Designing a nanobody against the chemotaxis protein CheW

The starting design was a 119-residue nanobody that sat against strands and a neighbouring helix of its target, the purine-binding chemotaxis protein CheW from Spirochaetota. Every structure and outcome described here was computed, not measured in a laboratory.

Target sequence: MAEDSQFQLVTFRLGEELYGVNIMDVKEIVKLQTIRAIPNAPYYMVGILNLRSEIIPIIDLHRRFHIGTENGDVELDELESGFIILNIQGTKIGIIIDKVSRVVTVNQSDVQEPPQMMGGIGSEYISGVVREEDSYLIILNTQKLFESKELQKIIEIQ

Starting nanobody: QVQLVESGGGLVQAGGTLKLSCAASGSIANAKFLAWYRQAPGKQRELVASIIARSYEEYADSVKGRFTISKDNAENTLYLRMNSLKPEDTAVYYCKAGIARRGELYEYWGQGTQVTVSS

A model of the two together, with the target as the first chain:
Amino acid sequence: MAEDSQFQLVTFRLGEELYGVNIMDVKEIVKLQTIRAIPNAPYYMVGILNLRSEIIPIIDLHRRFHIGTENGDVELDELESGFIILNIQGTKIGIIIDKVSRVVTVNQSDVQEPPQMMGGIGSEYISGVVREEDSYLIILNTQKLFESKELQKIIEIQ
Amino acid sequence: QVQLVESGGGLVQAGGTLKLSCAASGSIANAKFLAWYRQAPGKQRELVASIIARSYEEYADSVKGRFTISKDNAENTLYLRMNSLKPEDTAVYYCKAGIARRGELYEYWGQGTQVTVSS
Repeated sequence: MAEDSQFQLVTFRLGEELYGVNIMDVKEIVKLQTIRAIPNAPYYMVGILNLRSEIIPIIDLHRRFHIGTENGDVELDELESGFIILNIQGTKIGIIIDKVSRVVTVNQSDVQEPPQMMGGIGSEYISGVVREEDSYLIILNTQKLFESKELQKIIEIQ
Repeated sequence: QVQLVESGGGLVQAGGTLKLSCAASGSIANAKFLAWYRQAPGKQRELVASIIARSYEEYADSVKGRFTISKDNAENTLYLRMNSLKPEDTAVYYCKAGIARRGELYEYWGQGTQVTVSS
């Protein structure tokens, strides 16, 4: 409707970078807990979480996007790390995050196109960026994080 | 249209306890976030604590271990229990709610309640 519309992001860290997903795509955020590994899963799938009798696949975006050859051995903090449960194309998918930050309100007019070289993440996975004083807030395209074939493979393993 | 009204502020000695309430005129059960902010004189408003996506609690470092955020969905009320209060906790405290309705997120602010911690 209006050019200056606002939306809200749940922000979090993956390594040293700050990311956000649209809060409307977030179903729940849970504290770090033990998950069950699944044989023959895609390399970026660390296992499944049983959340109130619902089985939710857990994805490590560090692996999915090859983040952190420099940060590749990031140890998760029991008090700050967690899972964000997203609705992606009708499927609940959990992502591991290093630190949940906070909800921020963003003006659409402040969203910029991502730089071509955005930390190894292809621009098709990024809806845009917002300039912070010394860094960027990287807005993920939640609905495009996985191709349909990837989602089918994740669902079938369960 | 949701209105938020804070209460429970006042004067308390350092080391004391207060419990703030934020009564909502509508349902908060499906809120995407609920938060307490504070603003000390001459400073910017800052996040104190929040409940994100139903149940995830986050606290500012300066209040971790001392403050507890909670909600009561039946009473449509958000709470902030403040223990071990310090003079630097003196501020006007505001509640904020983000409530999704028909695919859109609406944000609401209360008008604030004063908390003063004396040494």

Residues are numbered sequentially along each chain, without an antibody scheme. In the binder's CDR1 loop, Lys32 lay against Ile23 and Met24 of the target helix and hydrogen-bonded to the backbone of target Val26, while Phe33 rested on target Ile23 and Val103. In CDR2, Ile52, Ala53 and Tyr56 covered the target's strand residues Glu28, Ile29, Val100 and Val103, and Arg54 stood near target Arg52. In CDR3, Ala100 and Leu105 met target Met24, and Leu105 and Glu107 reached target Gln8. Each mutant was compared with the reference, meaning the best design up to that point.

1. With Phe33 to Trp, the binder was predicted to hold the target much as before. The larger ring lay on target Ile23 and Val103 just as phenylalanine had, so the site apparently had room for extra bulk without rewarding it. The starting design remained the reference.

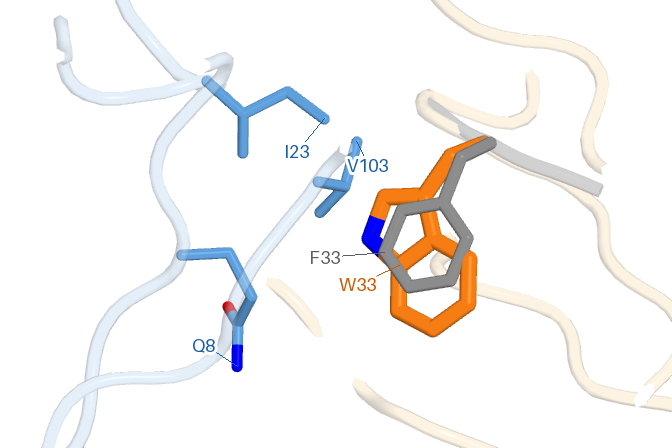
Binder Phe33 to Trp, with the old side chain in gray, the new one in orange, and target Gln8, Ile23 and Val103 in blue. Only one of the repeated predictions is pictured each time, with dashes for its possible hydrogen bonds; the discussion ignores those that don't recur across predictions.

2. The computed change in binding for Ser55 to Val was a decrease. This CDR2 serine had only grazed target Glu28 and Ile29, yet the mutant could not be placed reliably on the target. Such slight contact did not explain the loss, though a branched side chain may have suited the loop's shape poorly. Serine stayed.

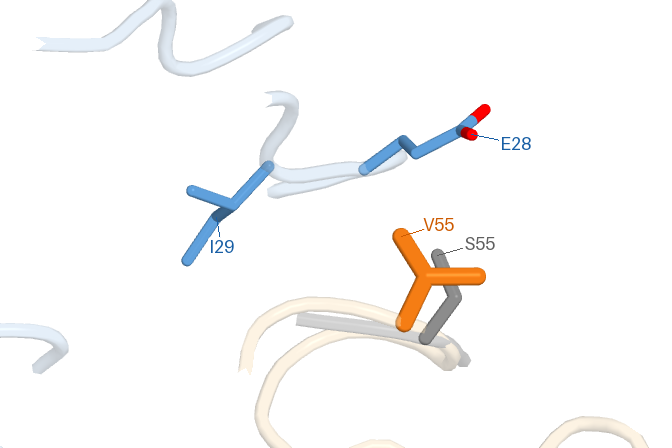
Binder Ser55 to Val, beside target Glu28 and Ile29.

3. Arg54 to Ile probably improved binding, as modelled. Arginine had held a positive charge close to that of target Arg52, whereas isoleucine merely brushed target Lys27. With so little new contact, the gain most likely came from relieving repulsion between like charges. This mutant became the reference.

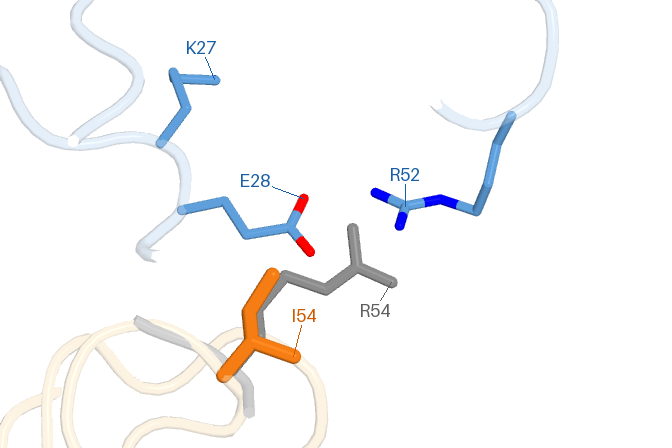
Binder Arg54 to Ile, with target Lys27, Glu28 and Arg52.

4. Introduced into the reference, Leu105 to Asn produced a loss in predicted binding. Leucine had rested against target Gln8 and Met24; asparagine formed a hydrogen bond to Gln8 but no longer covered the methionine. A polar group must give up water to make such a bond, so it probably could not repay the lost nonpolar contact. Leucine was retained.

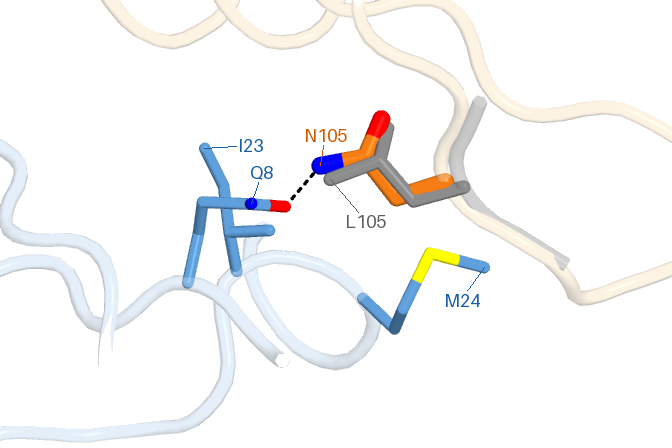
Binder Leu105 to Asn, near target Gln8, Ile23 and Met24.

5. With Lys32 to Leu, the binder was expected to hold the target far less tightly. Lysine had laid its hydrocarbon stem along target Ile23 and Met24 and hydrogen-bonded to the backbone of Val26, while the mutant had no dependable bound position. Leucine offers nonpolar surface but lacks lysine's reach and amino group, which suggested that these mattered here. The mutation was dropped.

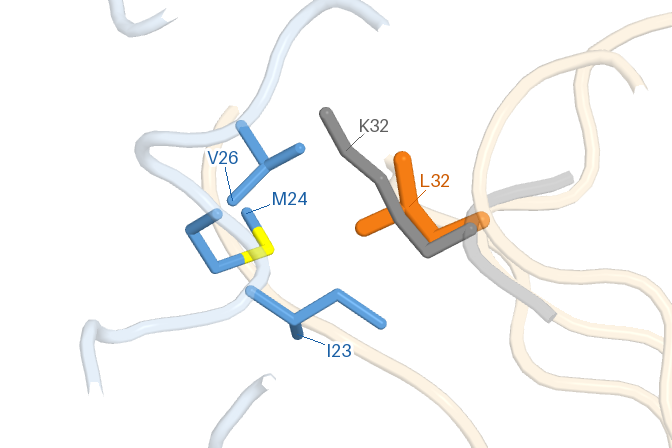
Binder Lys32 to Leu, with target Ile23, Met24 and Val26.

6. For Glu58 to Asp, the predicted change in binding was essentially none. The CDR2 glutamate had made only glancing contact with target Ser101 and Arg102, and the shorter aspartate formed a salt bridge with Arg102. Ion pairs often gain little once the cost of shedding water is paid, which may have been the case here. The reference was unchanged.

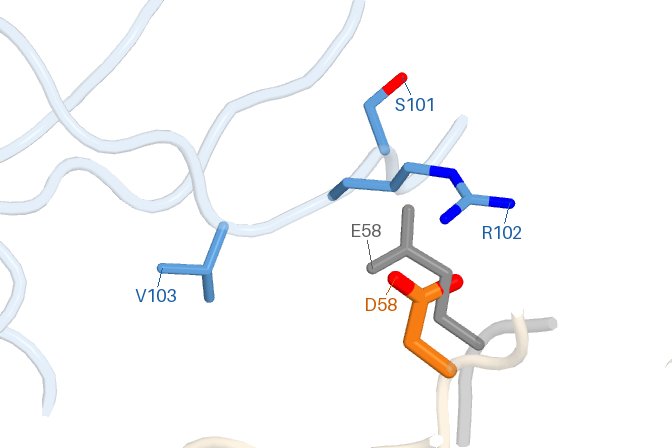
Binder Glu58 to Asp, alongside target Ser101, Arg102 and Val103.

7. Ala53 to Gly probably impaired binding, according to the prediction. Alanine had fitted against target Glu28 and Ile29, and glycine kept no lasting contact with the target. Losing the methyl group plausibly cost a small, close fit and may also have made CDR2 more flexible. Alanine stayed.

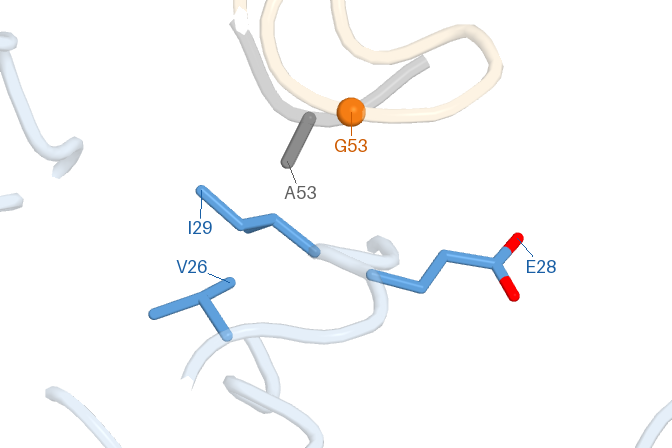
Binder Ala53 to Gly, next to target Val26, Glu28 and Ile29.

8. Placed in the reference, Glu58 to Leu produced a gain in computed binding. Where glutamate had skimmed target Ser101 and Arg102, leucine settled against target Val100. Set beside the neutral result for aspartate, this suggested that the position profited more from nonpolar surface than from charge pairing. Leu58 was carried forward with Ile54.

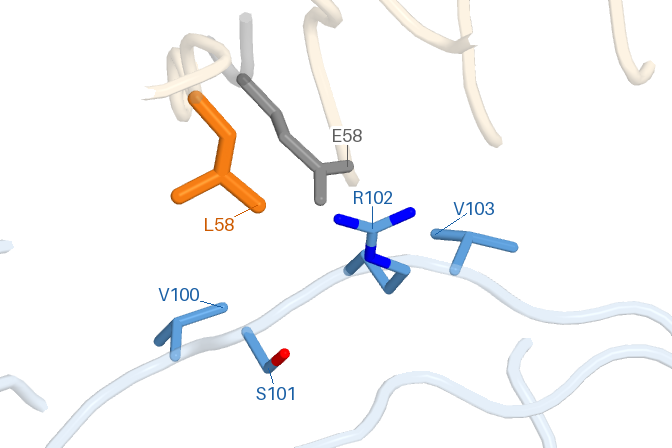
Binder Glu58 to Leu, with target Val100, Ser101, Arg102 and Val103.

9. With Phe33 to Tyr, the binder was predicted to grip the target more tightly. The ring still lay on target Ile23 and Val103, and the new contacts arose elsewhere: binder Ile54 against target Glu28, binder Leu105 against target Ile23, and binder Glu107 against target Gln8. The hydroxyl may have adjusted the seating of the whole nanobody in a way that tryptophan's bulk had not. Tyr33 joined the reference.

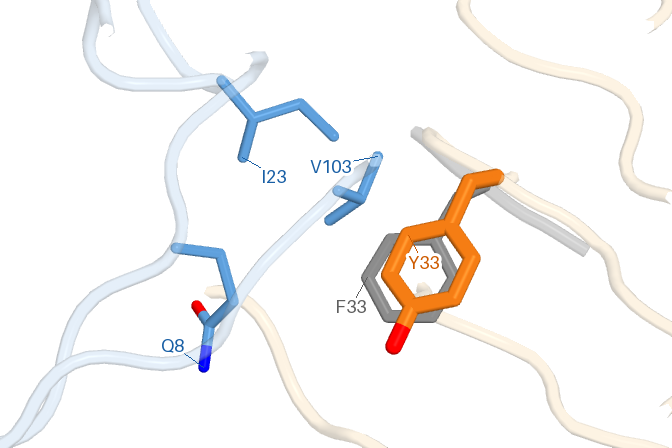
Binder Phe33 to Tyr, near target Gln8, Ile23 and Val103.

10. The modelled change in binding for Tyr56 to Phe was negligible. In the reference, tyrosine lay across target Ile29, Val30 and Val100; phenylalanine kept those partners and also reached target Lys31. The ring therefore seemed to do the work, with the hydroxyl dispensable. The reference kept its tyrosine.

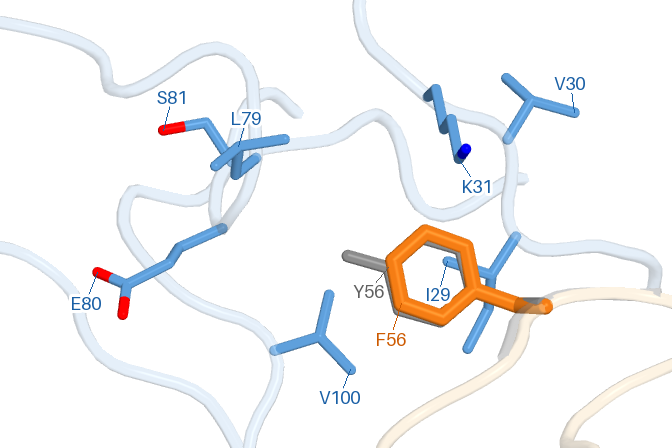
Binder Tyr56 to Phe, among target residues including Ile29, Val30, Lys31 and Val100.

11. Tyr56 to Lys was predicted to impair binding severely. Lysine still met target Ile29 and Val100 but lost Val30. Farther off, binder Leu105 left target Ile23, and binder Glu107 lost a hydrogen bond that it had been making to target Thr105. A slim, charged chain was presumably a poor substitute for a flat ring on this nonpolar patch, and the mutation was discarded.

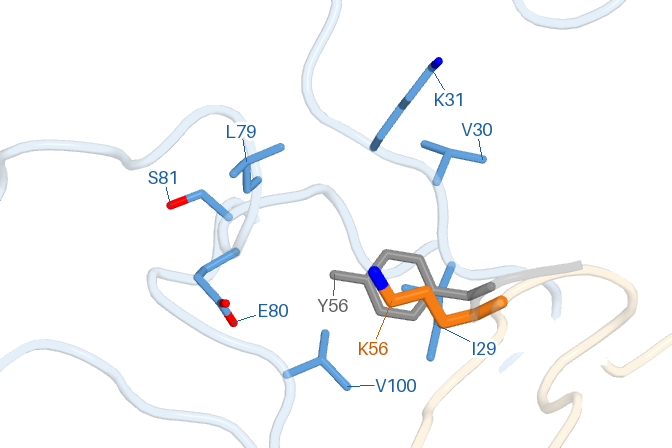
Binder Tyr56 to Lys, among target residues including Ile29, Val30, Lys31 and Val100.

12. Introduced together into the reference, Gly98 to Leu and Ala100 to Pro produced a gain in predicted binding. In CDR3, glycine had made no persistent contact, whereas leucine leaned on target Gln8, and proline took over alanine's place on target Met24. The gain came even though binder Tyr33 and Leu105 drew away from target Ile23, and binder Ala53 from target Ile29. Added surface, a stiffer loop or both could have been responsible, as neither mutation was tried alone. Both were carried forward.

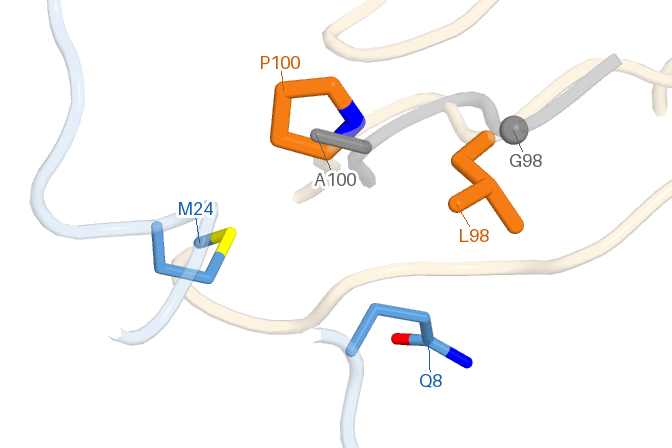
Binder Gly98 to Leu and Ala100 to Pro, with target Gln8 and Met24.

13. With Lys96 to Gln, the binder was expected to bind about as well as before. Lysine, at the base of CDR3, had scarcely reached target Thr105, and glutamine made no regular contact. The position seemed too peripheral for this exchange to matter, and the reference stood.

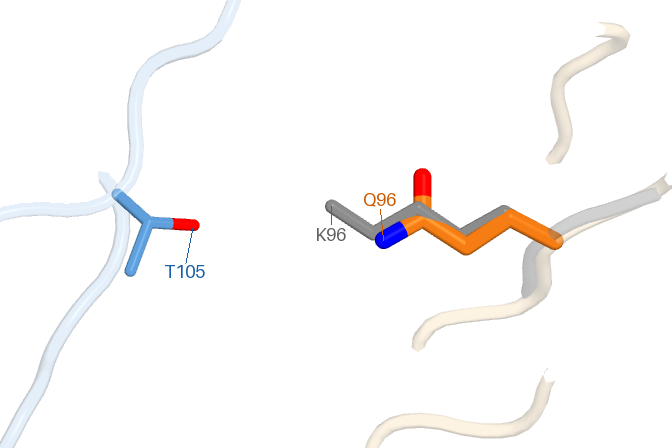
Binder Lys96 to Gln, shown with target Thr105.

14. The computed change in binding for Ala53 to Arg with Leu98 to Trp was a large decrease. Alanine had touched only target Glu28, while arginine spread over Val26, Lys27 and Glu28 and hydrogen-bonded to the backbone of Val26 and Lys27. Tryptophan kept leucine's contact with target Gln8 and added Ile23 and Val103. Binder Tyr56 also gained hydrogen bonds to the backbone of target Glu80 and Val100, and binder Lys64 a salt bridge to that glutamate. However, binder Lys32 lost its hydrogen bond to target Val26, and binder Pro100 left target Met24. The bulkier pair may have displaced interactions worth more than all those it added, though the blame could not be divided. Neither was kept.

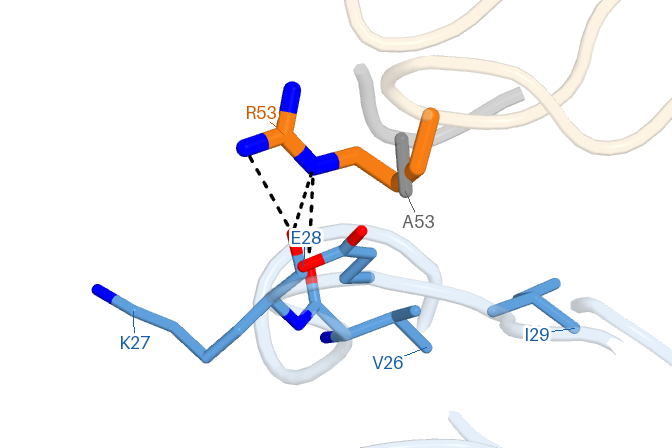
Binder Ala53 to Arg, beside target Val26, Lys27, Glu28 and Ile29.

15. Ile52 to Val with Tyr56 to Asp greatly impaired modelled binding. Isoleucine had bridged target Ile29 and Val103, and tyrosine had covered target Ile29 and Val100; the mutant found no convincing position. Shortening one side chain and replacing the other with a small acid probably left this hydrophobic patch poorly covered. That fitted the result for lysine at position 56, but neither mutation was isolated, and both were dropped.

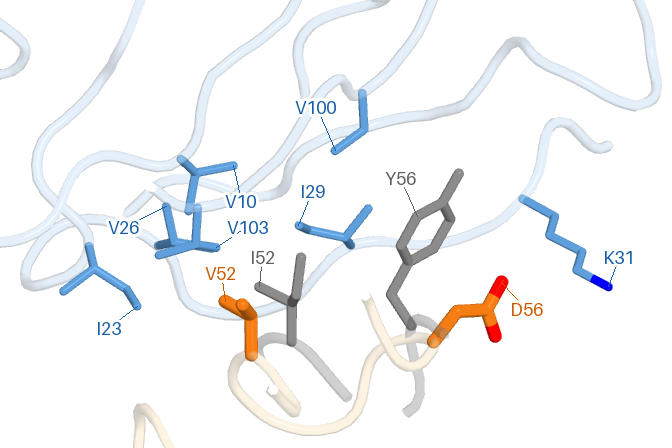
Binder Ile52 to Val and Tyr56 to Asp, with target residues including Ile29, Val100 and Val103.

16. Added to the reference, Asn30 to Asp and Ile54 to Glu produced no net change in predicted binding. Position 30 in CDR1 made no sustained contact either way, and glutamate lay against target Glu28 as isoleucine had. Unless the mutations offset each other, this supported the idea that position 54 needed to lose its arginine more than it needed a hydrophobic residue. The reference was unchanged.

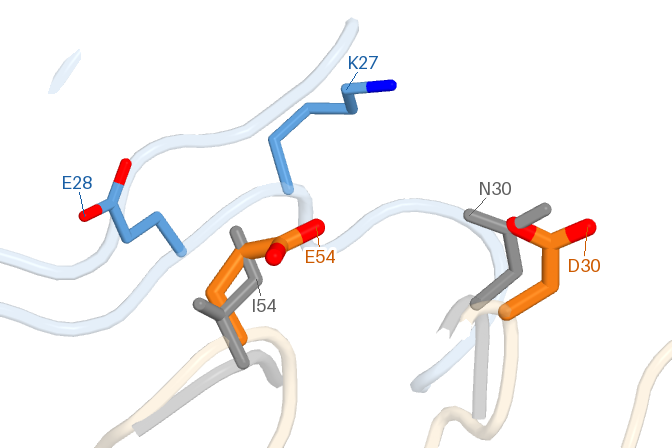
Binder Asn30 to Asp and Ile54 to Glu, with target Lys27 and Glu28.

17. With Tyr33 to Lys and Leu58 to Arg, the binder was predicted to bind far more weakly. Tyrosine had rested on target Val103, and leucine by now only skirted target Val100, Ser101 and Arg102. No trustworthy bound arrangement emerged, so new contacts could not be read. Loss of the ring and a positive charge brought near target Arg102 were both plausible causes, and the pair was discarded.

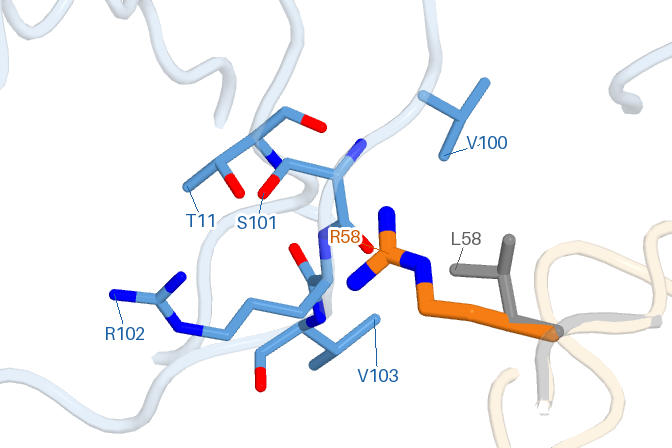
Binder Leu58 to Arg, with the mutant laid onto the earlier design's pose, near target Thr11, Val100, Ser101, Arg102 and Val103.

The best design overall was mutant 12, which combined Phe33 to Tyr, Arg54 to Ile, Glu58 to Leu, Gly98 to Leu and Ala100 to Pro. It was predicted to bind far better than the starting nanobody, and its interface was modelled with confidence.

Final nanobody: QVQLVESGGGLVQAGGTLKLSCAASGSIANAKYLAWYRQAPGKQRELVASIIAISYELYADSVKGRFTISKDNAENTLYLRMNSLKPEDTAVYYCKALIPRRGELYEYWGQGTQVTVSS

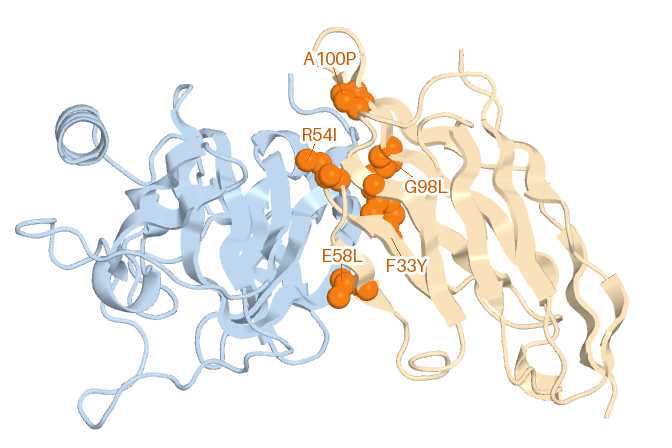
The whole final complex, with the target in pale blue, the binder in pale orange, and side chains that differ from the start as orange spheres.

Against CheW, the predictions favored a largely nonpolar fit across the helix and strands. At the helix, they favored binder Lys32, with its long stem on target Ile23 and Met24 and its hydrogen bond to the Val26 backbone. Nonpolar CDR3 side chains, Leu105 and the pair Leu98 and Pro100, covered target Gln8 and Met24. On the strand patch of target Ile29, Val100 and Val103, the favored binder had Ile52 and aromatic rings at 33 and 56: tyrosine did best at 33, and tyrosine or phenylalanine served at 56. Nearby on the binder, alanine was preferred at 53, serine over valine at 55, and leucine over an acid at 58, while 54 accepted isoleucine or glutamate.

The predictions disfavored a positive charge near target Arg52, charged replacements for the binder's interface rings, and the exchange of nonpolar contact at binder position 105 for a hydrogen bond. They also argued against bulk that added contacts while disturbing the hold of binder Lys32 and Pro100.